Computed effects of sequence changes in an antibody Fv against a DUF2007 domain-containing protein

The target is a DUF2007 domain-containing protein from Rhodospirillales; the sequence shown may be one domain of it.

Target sequence: MKELLRSNDVILINWLQVLLKNDGIDTVVFDEYTSVMEGSLGAIQRHIMVSSNQYLNAWKLIKEAGKADQLD

The site is mostly helical. One part holds Leu19, Asn22 and Asp23; another runs from Tyr55 to Ala65 and presents Leu56, Asn57, Trp59, Lys60, Leu61, Lys63 and Glu64. Lys2, in a strand, and Asp72, the last residue shown, lie at the edges. The surface therefore mixes greasy and aromatic patches with charges of both signs.

The binder is an antibody Fv. Prefixes H: and L: mark its heavy and light chains, and residues without a prefix belong to the target. Numbering is sequential along each chain, not an antibody scheme.

Starting binder sequence: VH: DVQLVESGGGLVQPGGSRKLSCAASGFKFKKSEMHWVRQAPEMGLEWVAYISSSGSEKYYGDTVKGRFTISRDNPKNTLFLQMTSLRSEDTAMYYCARTSLLVADTGLAMDYWGQGTSVTVSS VL: NIMLTQSPSSLAVSAGERVTMSCKSTQSLLLSFNGKSDLAWYQQKPGQSPKLLIYWASTRASGVPDRFTGSGSGTDFTLTINSVQPEDLAVYYCHQIYSYWTFGGGTKLEIK

Folding the sequences together gives this model.
Amino acid sequence: MKELLRSNDVILINWLQVLLKNDGIDTVVFDEYTSVMEGSLGAIQRHIMVSSNQYLNAWKLIKEAGKADQLD
Amino acid sequence: DVQLVESGGGLVQPGGSRKLSCAASGFKFKKSEMHWVRQAPEMGLEWVAYISSSGSEKYYGDTVKGRFTISRDNPKNTLFLQMTSLRSEDTAMYYCARTSLLVADTGLAMDYWGQGTSVTVSS
Amino acid sequence: NIMLTQSPSSLAVSAGERVTMSCKSTQSLLLSFNGKSDLAWYQQKPGQSPKLLIYWASTRASGVPDRFTGSGSGTDFTLTINSVQPEDLAVYYCHQIYSYWTFGGGTKLEIK
């Protein structure tokens, strides 16, 4: 599995998963929880993961959909 | 006035090595994905290699995988193809090509090609 | 891998005639989010490097004459030249960008 991108924007993450799934690219999202010691609410950053053999195709699809600014 | 100028071709013996260069000007090279494409004499086009704008991702055609390495020097606006273990089948005109900076202009098509540099692998 | 098959491999026509050439893909090139197919056409004149003609199957690149028309979707694509000119002597390649990069074998156009 290879990380395609990370974001705290849940709407973007869900939209990207639908986009990729519609073209046969399966993704897995996992949460990275970062504690803020004072105030006690954690920041959650989500990682979209894709198989290494689909990574290039996912990258190209995100660029063609106009979301290149979310990549590299 | 976009320009892509390939160099470094020539005659080489089978099993030898050669490094091709592609000098880019007239556009933001560091933001562009780049390719090498080759054409054997009297034959069609064959995609050889791809490199992402940062250089972090590289992909190769099956016929060259393991023998060729694509690289880039973004500060110097230069693309490279390191070729090793050359065979007679590698004899071709080698082109560098870019992907458009704006998806709306040409999608991800190769919108500019250099003039090519010739590599001949012969005993 | 996605393979592209172009037909015919060559043809010869008189100036002013209409020419049609085919490109077939082993897999759909359709992009679901915008309904366009990820296929390009290139023209290569003798002694020159390739030049982009058509992208997204049917969109002409800047400066390409309107006699060049791309059509089709999914797996079956066509390049048409409505009234062939002497300067259209070239080999025409289709190119898919959907999954990796693959060129068709080319269609050579000659003018009688």
């Amino acid at each position: 599995m290879k990380e395609l991108l990370r974001s705290n924007d849940v709407i973007l993450i869900n939209w990207l998963q639908v986009l990729l799934k519609n073209d046969g690219i399966d993704t897995v999202v996992f949460d990275e929880y970062t504690s803020v010691m004072e105030g006690s609410l954690g920041a959650i950053q989500r990682h979209i993961m894709v198989s290494s053999n689909q990574y290039l195709n996912a990258w190209k699809l995100i660029k063609e959909a106009g979301k290149a600014d979310q990549l590299d | 006035d976009v320009q892509l100028v390939e160099s470094g071709g020539g005659l080489v013996q089978p099993g030898g090595s050669r490094k091709l260069s592609c000098a880019a000007s007239g556009f933001k090279f560091k933001k562009s994905e780049m390719h090498w494409v080759r054409q054997a004499p009297e034959m069609g086009l064959e995609w050889v290699a791809y490199i992402s704008s940062s250089g972090s991702e590289k992909y190769y055609g099956d016929t060259v995988k393991g023998r060729f390495t694509i690289s880039r020097d973004n500060p110097k606006n230069t693309l490279f193809l390191q070729m090793t273990s050359l065979r007679s089948e590698d004899t071709a005109m080698y082109y560098c090509a870019r992907t458009s900076l704006l998806v709306a202009d040409t999608g991800l098509a190769m919108d500019y090609w250099g003039q090519g540099t010739s590599v001949t692998v012969s005993s | 891998n996605i393979m592209l098959t172009q037909s015919p491999s060559s043809l010869a026509v008189s100036a002013g005639e209409r020419v049609t050439m085919s490109c077939k893909s082993t897999q759909s090139l359709l992009l679901s989010f915008n309904g366009k197919s990820d296929l390009a056409w290139y023209q290569q004149k003798p002694g020159q490097s390739p030049k982009l003609l058509i992208y997204w199957a049917s969109t002409r690149a800047s400066g390409v004459p309107d006699r060049f028309t791309g059509s089709g979707s999914g797996t079956d694509f066509t390049l048409t030249i409505n009234s062939v000119q002497p300067e259209d002597l070239a080999v025409y390649y289709c190119h898919q960008i959907y999954s990796y990069w693959t060129f068709g074998g080319g269609t050579k156009l000659e003018i009688k």

In the starting model, H:Glu33 pairs with Lys63, H:Glu57 pairs with Lys2, and L:Phe33 packs against Leu19, Leu61, Glu64 and Ala65. The effect of each sequence change is inferred from how a structure prediction model scores the interface; structures and outcomes alike are computed, not measured. Each mutant is compared with the reference, the best design so far, and replaces it only if predicted to be better.

1. Introduce L:L31K and what you get is a predicted improvement in binding, so this mutant becomes the reference. The position lies in the first light-chain loop, where the original Leu has only slight contact with Asp23, Leu61 and Glu64. The new Lys forms a salt bridge with Glu64. Opposite charges probably account for some of the gain, although other contacts move too: H:Tyr50 and H:Ser52 gain hydrogen bonds to Trp59 and Asp72, while L:Ser32 loses its side-chain contacts with Asn22 and Asp23.

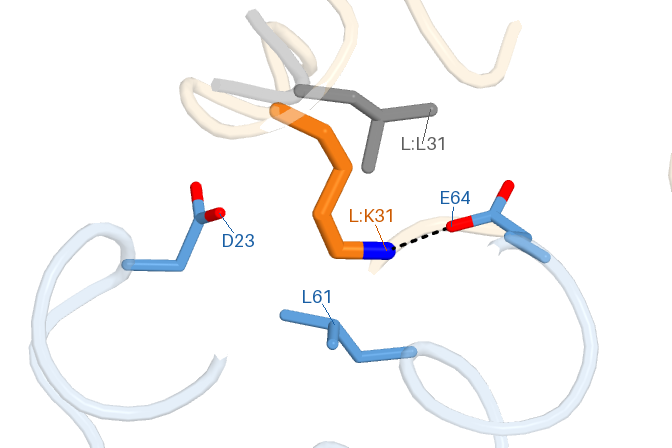
L:L31K in close-up, with the old side chain in gray, the new one in orange, and target residues Asp23, Leu61 and Glu64 in blue. In every panel, a dashed line is a polar contact in that particular model; the discussion ignores those that don't recur across predictions.

2. Against the target, the H:V103P variant is predicted to perform on par with the reference, which stays unchanged. This residue sits in the third heavy-chain loop. Val packs on Glu64, and Pro does the same. Both side chains are small and nonpolar, which may be why the exchange costs so little in the model.

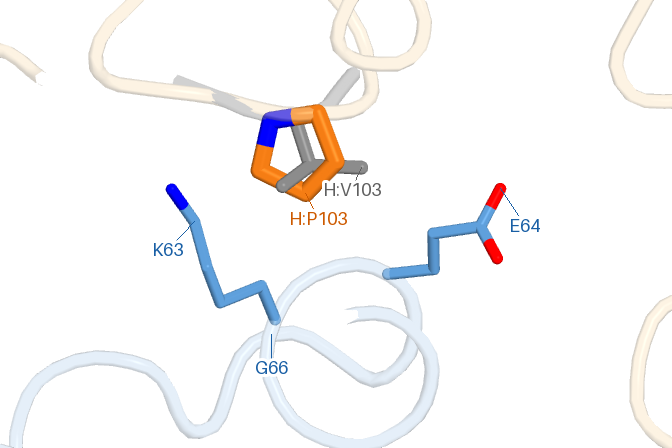
Close-up of H:V103P with target residues Lys63, Glu64 and Gly66.

3. When H:E57F and L:Y100M are introduced together, the complex with the target is predicted to be weaker, and the reference is kept. H:Glu57, in the second heavy-chain loop, holds a salt bridge with Lys2 and packs on Tyr55 and Trp59. Phe keeps the packing and adds Asp72, but carries no charge to pair with Lys2. In the third light-chain loop, L:Met100 retains both contacts of L:Tyr100: packing on Leu56 and a backbone hydrogen bond to Lys60. The lost charge pair is a plausible reason for the decline, but the two swaps are not separated.

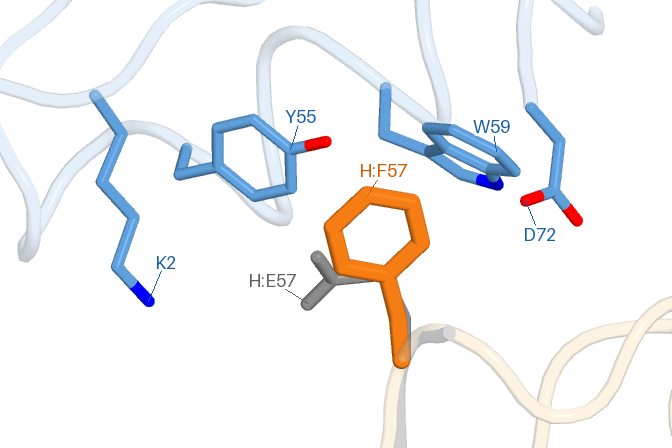
Close-up of H:E57F with target residues Lys2, Tyr55, Trp59 and Asp72.

4. L:S32N was evaluated for its effect on binding to the target, and the predicted call is favorable; the swap is carried forward. In the reference, L:Ser32 in the first light-chain loop offers only a backbone hydrogen bond to Asp23. Asn keeps that bond, and its side chain adds packing on Asn22 and a hydrogen bond to the backbone there. The longer polar side chain probably helps by reaching this extra partner, even though H:Ser52 loses its hydrogen bond to Asp72.

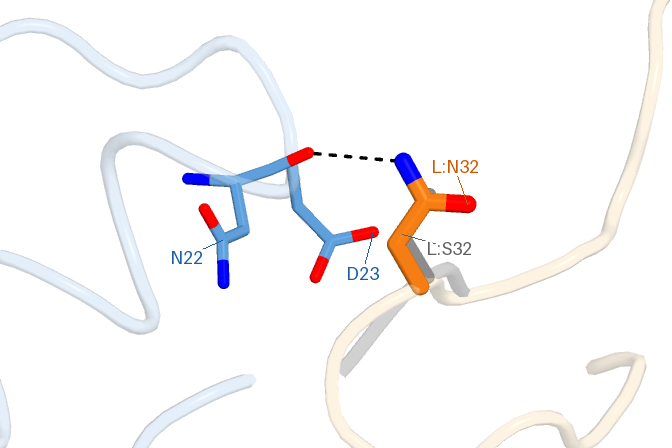
Close-up of L:S32N with target residues Asn22 and Asp23.

5. Introduce H:E57D and what you get is a predicted decline in binding, so the reference stands. Asp is one carbon shorter than Glu but has the same charge, and it still forms the salt bridge with Lys2. Packing on Tyr55 gives way to a hydrogen bond with the same residue. These contacts do not clearly explain the decline.

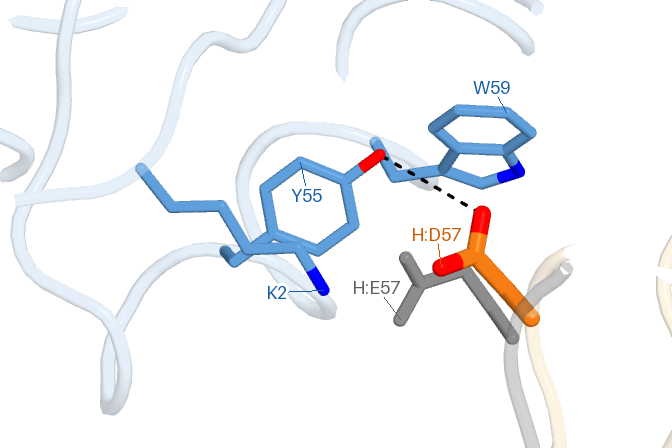
Close-up of H:E57D with target residues Lys2, Tyr55 and Trp59.

6. Against the target, the H:L108F variant is predicted to perform worse than the reference, which is retained. H:Leu108, in the third heavy-chain loop, packs on Lys60, Lys63 and Glu64. Phe touches only the last two. Elsewhere, L:Lys31 gains packing on Leu61 and L:Ser99 gains a hydrogen bond to Asn57. A bulkier aromatic ring may simply suit this spot less well than Leu.

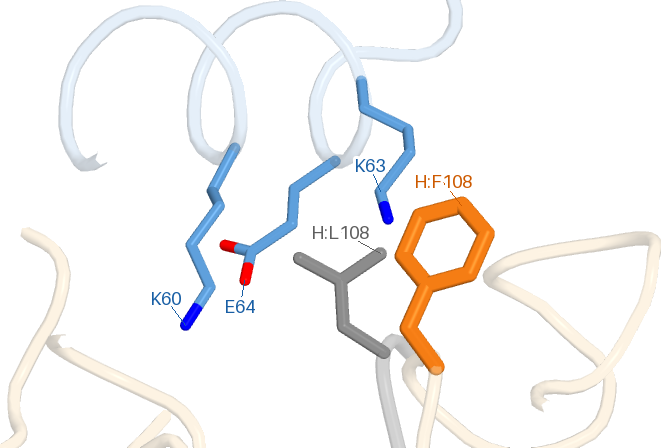
Close-up of H:L108F with target residues Lys60, Lys63 and Glu64.

7. When H:L108N is introduced, the complex with the target is predicted to be weaker, and the reference does not change. Asn hydrogen-bonds to Lys63 and packs on it, but the contacts of Leu with Lys60 and Glu64 disappear. The likely reason is that a smaller, polar side chain gives up nonpolar contact that one new hydrogen bond does not repay.

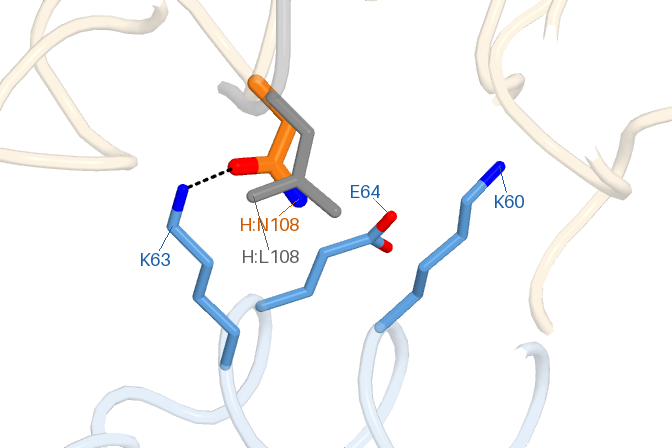
Close-up of H:L108N with target residues Lys60, Lys63 and Glu64.

8. H:S52E and H:L108F were evaluated together for their effect on binding to the target, and the predicted call is unfavorable; the reference remains. H:Ser52, in the second heavy-chain loop, has only marginal contact with Trp59, and Glu does no better. This time H:Phe108 keeps all three partners of Leu, yet H:Glu33 loses its packing on Lys63 and the light chain loses two contacts with Lys60. Since H:L108F is also predicted to be worse alone, it may contribute here; the effect of H:S52E is not isolated.

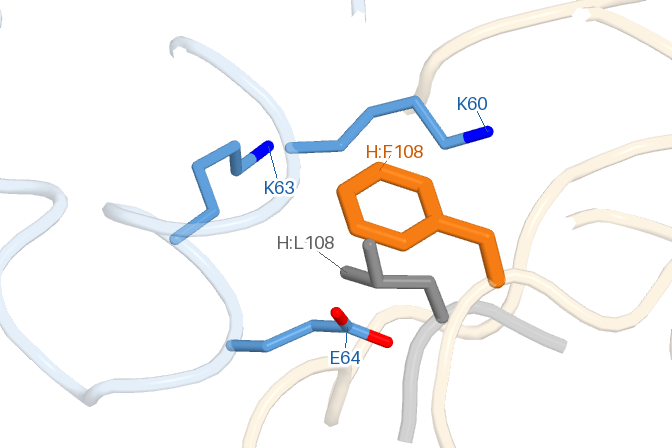
Close-up of H:L108F, from the mutant that also carries H:S52E, with target residues Lys60, Lys63 and Glu64.

9. Introduce H:Y50K and H:E57W together and what you get is a large predicted decline in binding, leaving the reference in place. In the reference, H:Tyr50 lightly touches Trp59, while H:Glu57 pairs with Lys2 and packs on Tyr55. The model gives no reliable placement for the mutant, so new contacts cannot be read. Trp cannot supply the negative charge that faces Lys2, which may contribute, but the pair leaves each swap's share unknown.

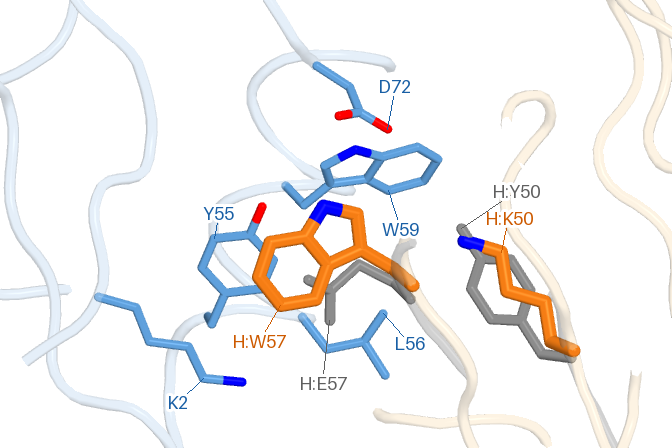
Close-up of H:E57W and H:Y50K with target residues Lys2, Tyr55, Leu56, Trp59 and Asp72.

10. Against the target, the variant with L:F33I and L:D38K is predicted to perform far worse than the reference, which is kept. Both positions are in the first light-chain loop. L:Phe33 packs on Leu19, Leu61, Glu64 and Ala65, whereas L:Asp38 sits near Glu64 with the same charge. Lys at 38 might look attractive on charge alone, but the model cannot place this mutant dependably. The contacts therefore do not explain the result or show which swap matters more.

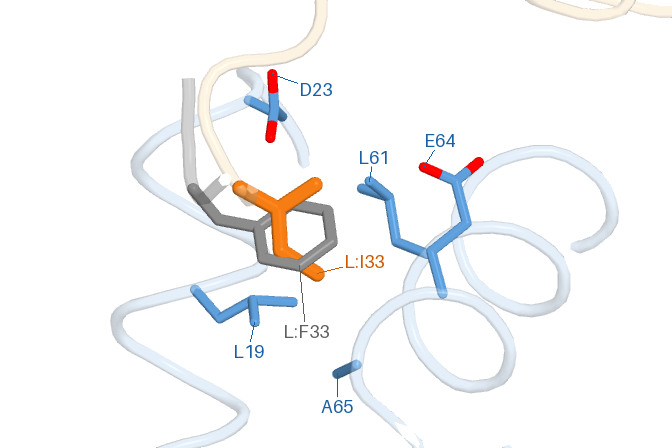
Close-up of L:F33I with target residues Leu19, Asp23, Leu61, Glu64 and Ala65.

11. When L:K31E is introduced, the complex with the target is predicted to be far weaker, and the reference holds. The swap replaces the Lys that pairs with Glu64 by an acid. Like charges repel, which is the probable reason, although the model offers no trustworthy pose in which to check it.

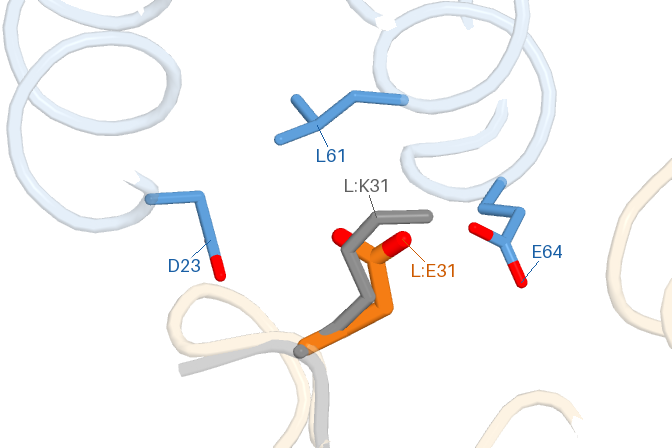
Close-up of L:K31E, laid onto the earlier design's pose, with target residues Asp23, Leu61 and Glu64.

12. H:V103I and L:Y100S were evaluated together for their effect on binding to the target, and the predicted call is unfavorable; the reference is unchanged. H:Ile103 keeps the packing on Glu64 and adds Lys63. L:Ser100 keeps the backbone hydrogen bond to Lys60 but loses the packing of Tyr on Leu56. The small Ser side chain is a reasonable suspect, though neither swap is tested alone.

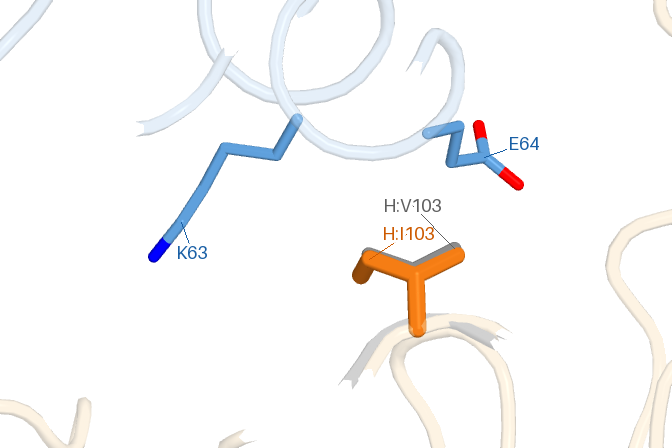
Close-up of H:V103I with target residues Lys63 and Glu64.

13. Introduce H:E33L and what you get is a large predicted decline in binding, so the reference stays. H:Glu33, in the first heavy-chain loop, forms a salt bridge with Lys63 and packs on it. Leu packs on Trp59 instead. Several contacts appear elsewhere, including H:Tyr50 on Leu56, but they do not offset the change in the model. Losing the negative charge opposite Lys63 is the likely reason.

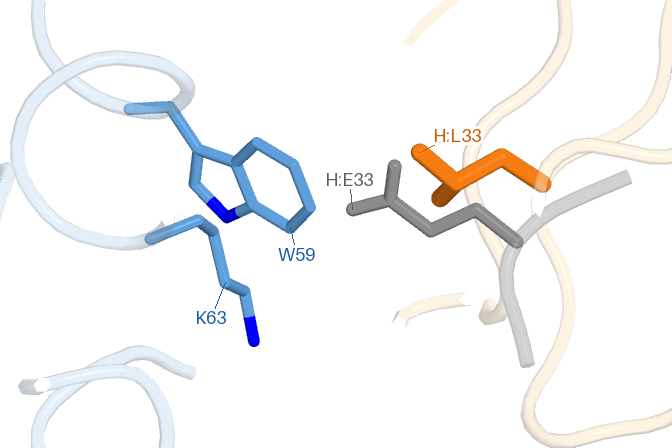
Close-up of H:E33L with target residues Trp59 and Lys63.

14. Against the target, the variant with H:E57D and L:Y100Q is predicted to perform far worse than the reference, which is retained. H:Asp57 keeps the salt bridge with Lys2 and the packing on Tyr55, gains a hydrogen bond to Tyr55, and comes near the like-charged Asp72. L:Gln100 keeps the backbone hydrogen bond to Lys60 but not the packing on Leu56. H:E57D alone brings a smaller predicted decline, which suggests that replacing the aromatic Tyr with polar Gln adds to the loss.

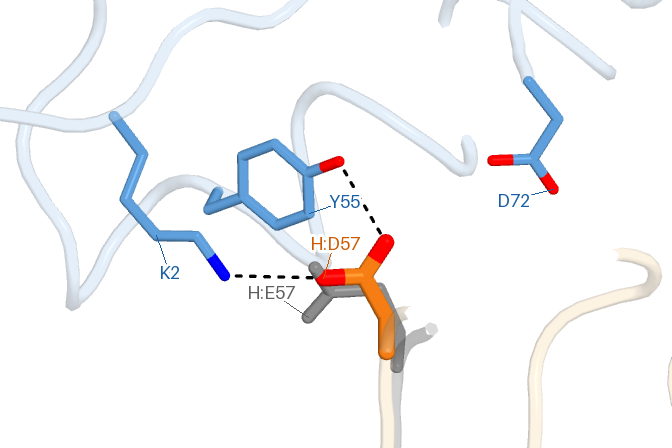
Close-up of H:E57D with target residues Lys2, Tyr55 and Asp72.

15. When H:T99E and L:I97V are introduced together, the complex with the target is predicted to be tighter, and both swaps are carried forward. H:Thr99, in the third heavy-chain loop, has no steady contact with the target, whereas Glu forms a salt bridge with Lys63. L:Val97 keeps the backbone hydrogen bond that L:Ile97 makes to Lys60. H:Ser52, H:Ser53 and H:Ser54 also gain hydrogen bonds to Asp72. The new charge pair is a likely contributor, but the swaps are not tested apart.

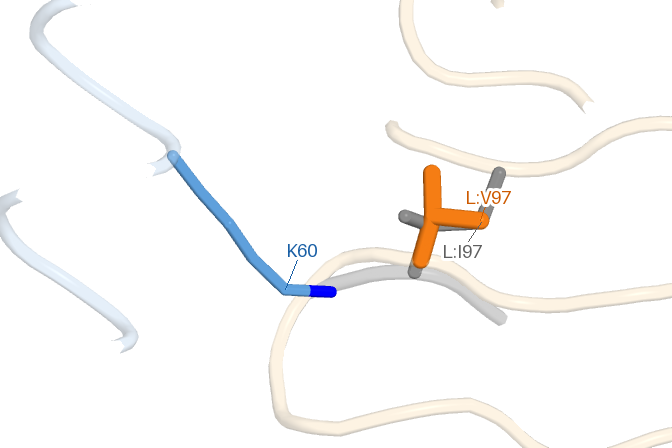
Close-up of L:I97V with target residue Lys60.

The last mutant is the best design overall. It carries L:L31K, L:S32N, H:T99E and L:I97V, and is predicted to bind far better than the starting design, with moderate confidence in the modelled interface.

Final binder sequence: VH: DVQLVESGGGLVQPGGSRKLSCAASGFKFKKSEMHWVRQAPEMGLEWVAYISSSGSEKYYGDTVKGRFTISRDNPKNTLFLQMTSLRSEDTAMYYCARESLLVADTGLAMDYWGQGTSVTVSS VL: NIMLTQSPSSLAVSAGERVTMSCKSTQSLLKNFNGKSDLAWYQQKPGQSPKLLIYWASTRASGVPDRFTGSGSGTDFTLTINSVQPEDLAVYYCHQVYSYWTFGGGTKLEIK

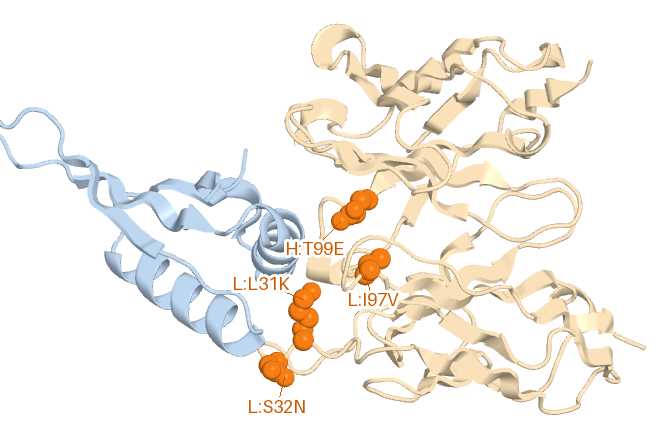
The whole final complex, with the target in pale blue, the binder in pale orange, and side chains that differ from the start as orange spheres.

What this target wants from a binder

The predictions favor matching charge to charge. Lys63 calls for acid: Glu at H:33 has clear support, since Leu there is far worse, and Glu at H:99 looks useful, though it arrives with L:I97V. Glu64 calls for a base at L:31, where Lys is predicted to beat Leu and Glu fares very badly. Lys2 favors Glu at H:57. Even Asp, which keeps the charge, is predicted to be worse, so charge alone is not enough; Phe and Trp fail only in paired tests.

Beside the charges, shape and polarity matter. H:108 favors Leu over Phe or Asn. H:103 tolerates Val or Pro, while Ile remains unresolved. L:32 favors Asn over Ser, next to Asn22 and Asp23. At L:100, Tyr packs on Leu56; Met, Ser and Gln all appear in weaker mutants, but always with another swap. L:Phe33 covers a largely nonpolar patch and seems worth keeping, though its replacement is tested only alongside L:D38K.

The predictions advise against placing an acid at L:31, removing the acid at H:33, or trading a well-packed nonpolar side chain for a single hydrogen bond. Whether any of these designs binds in reality remains unknown.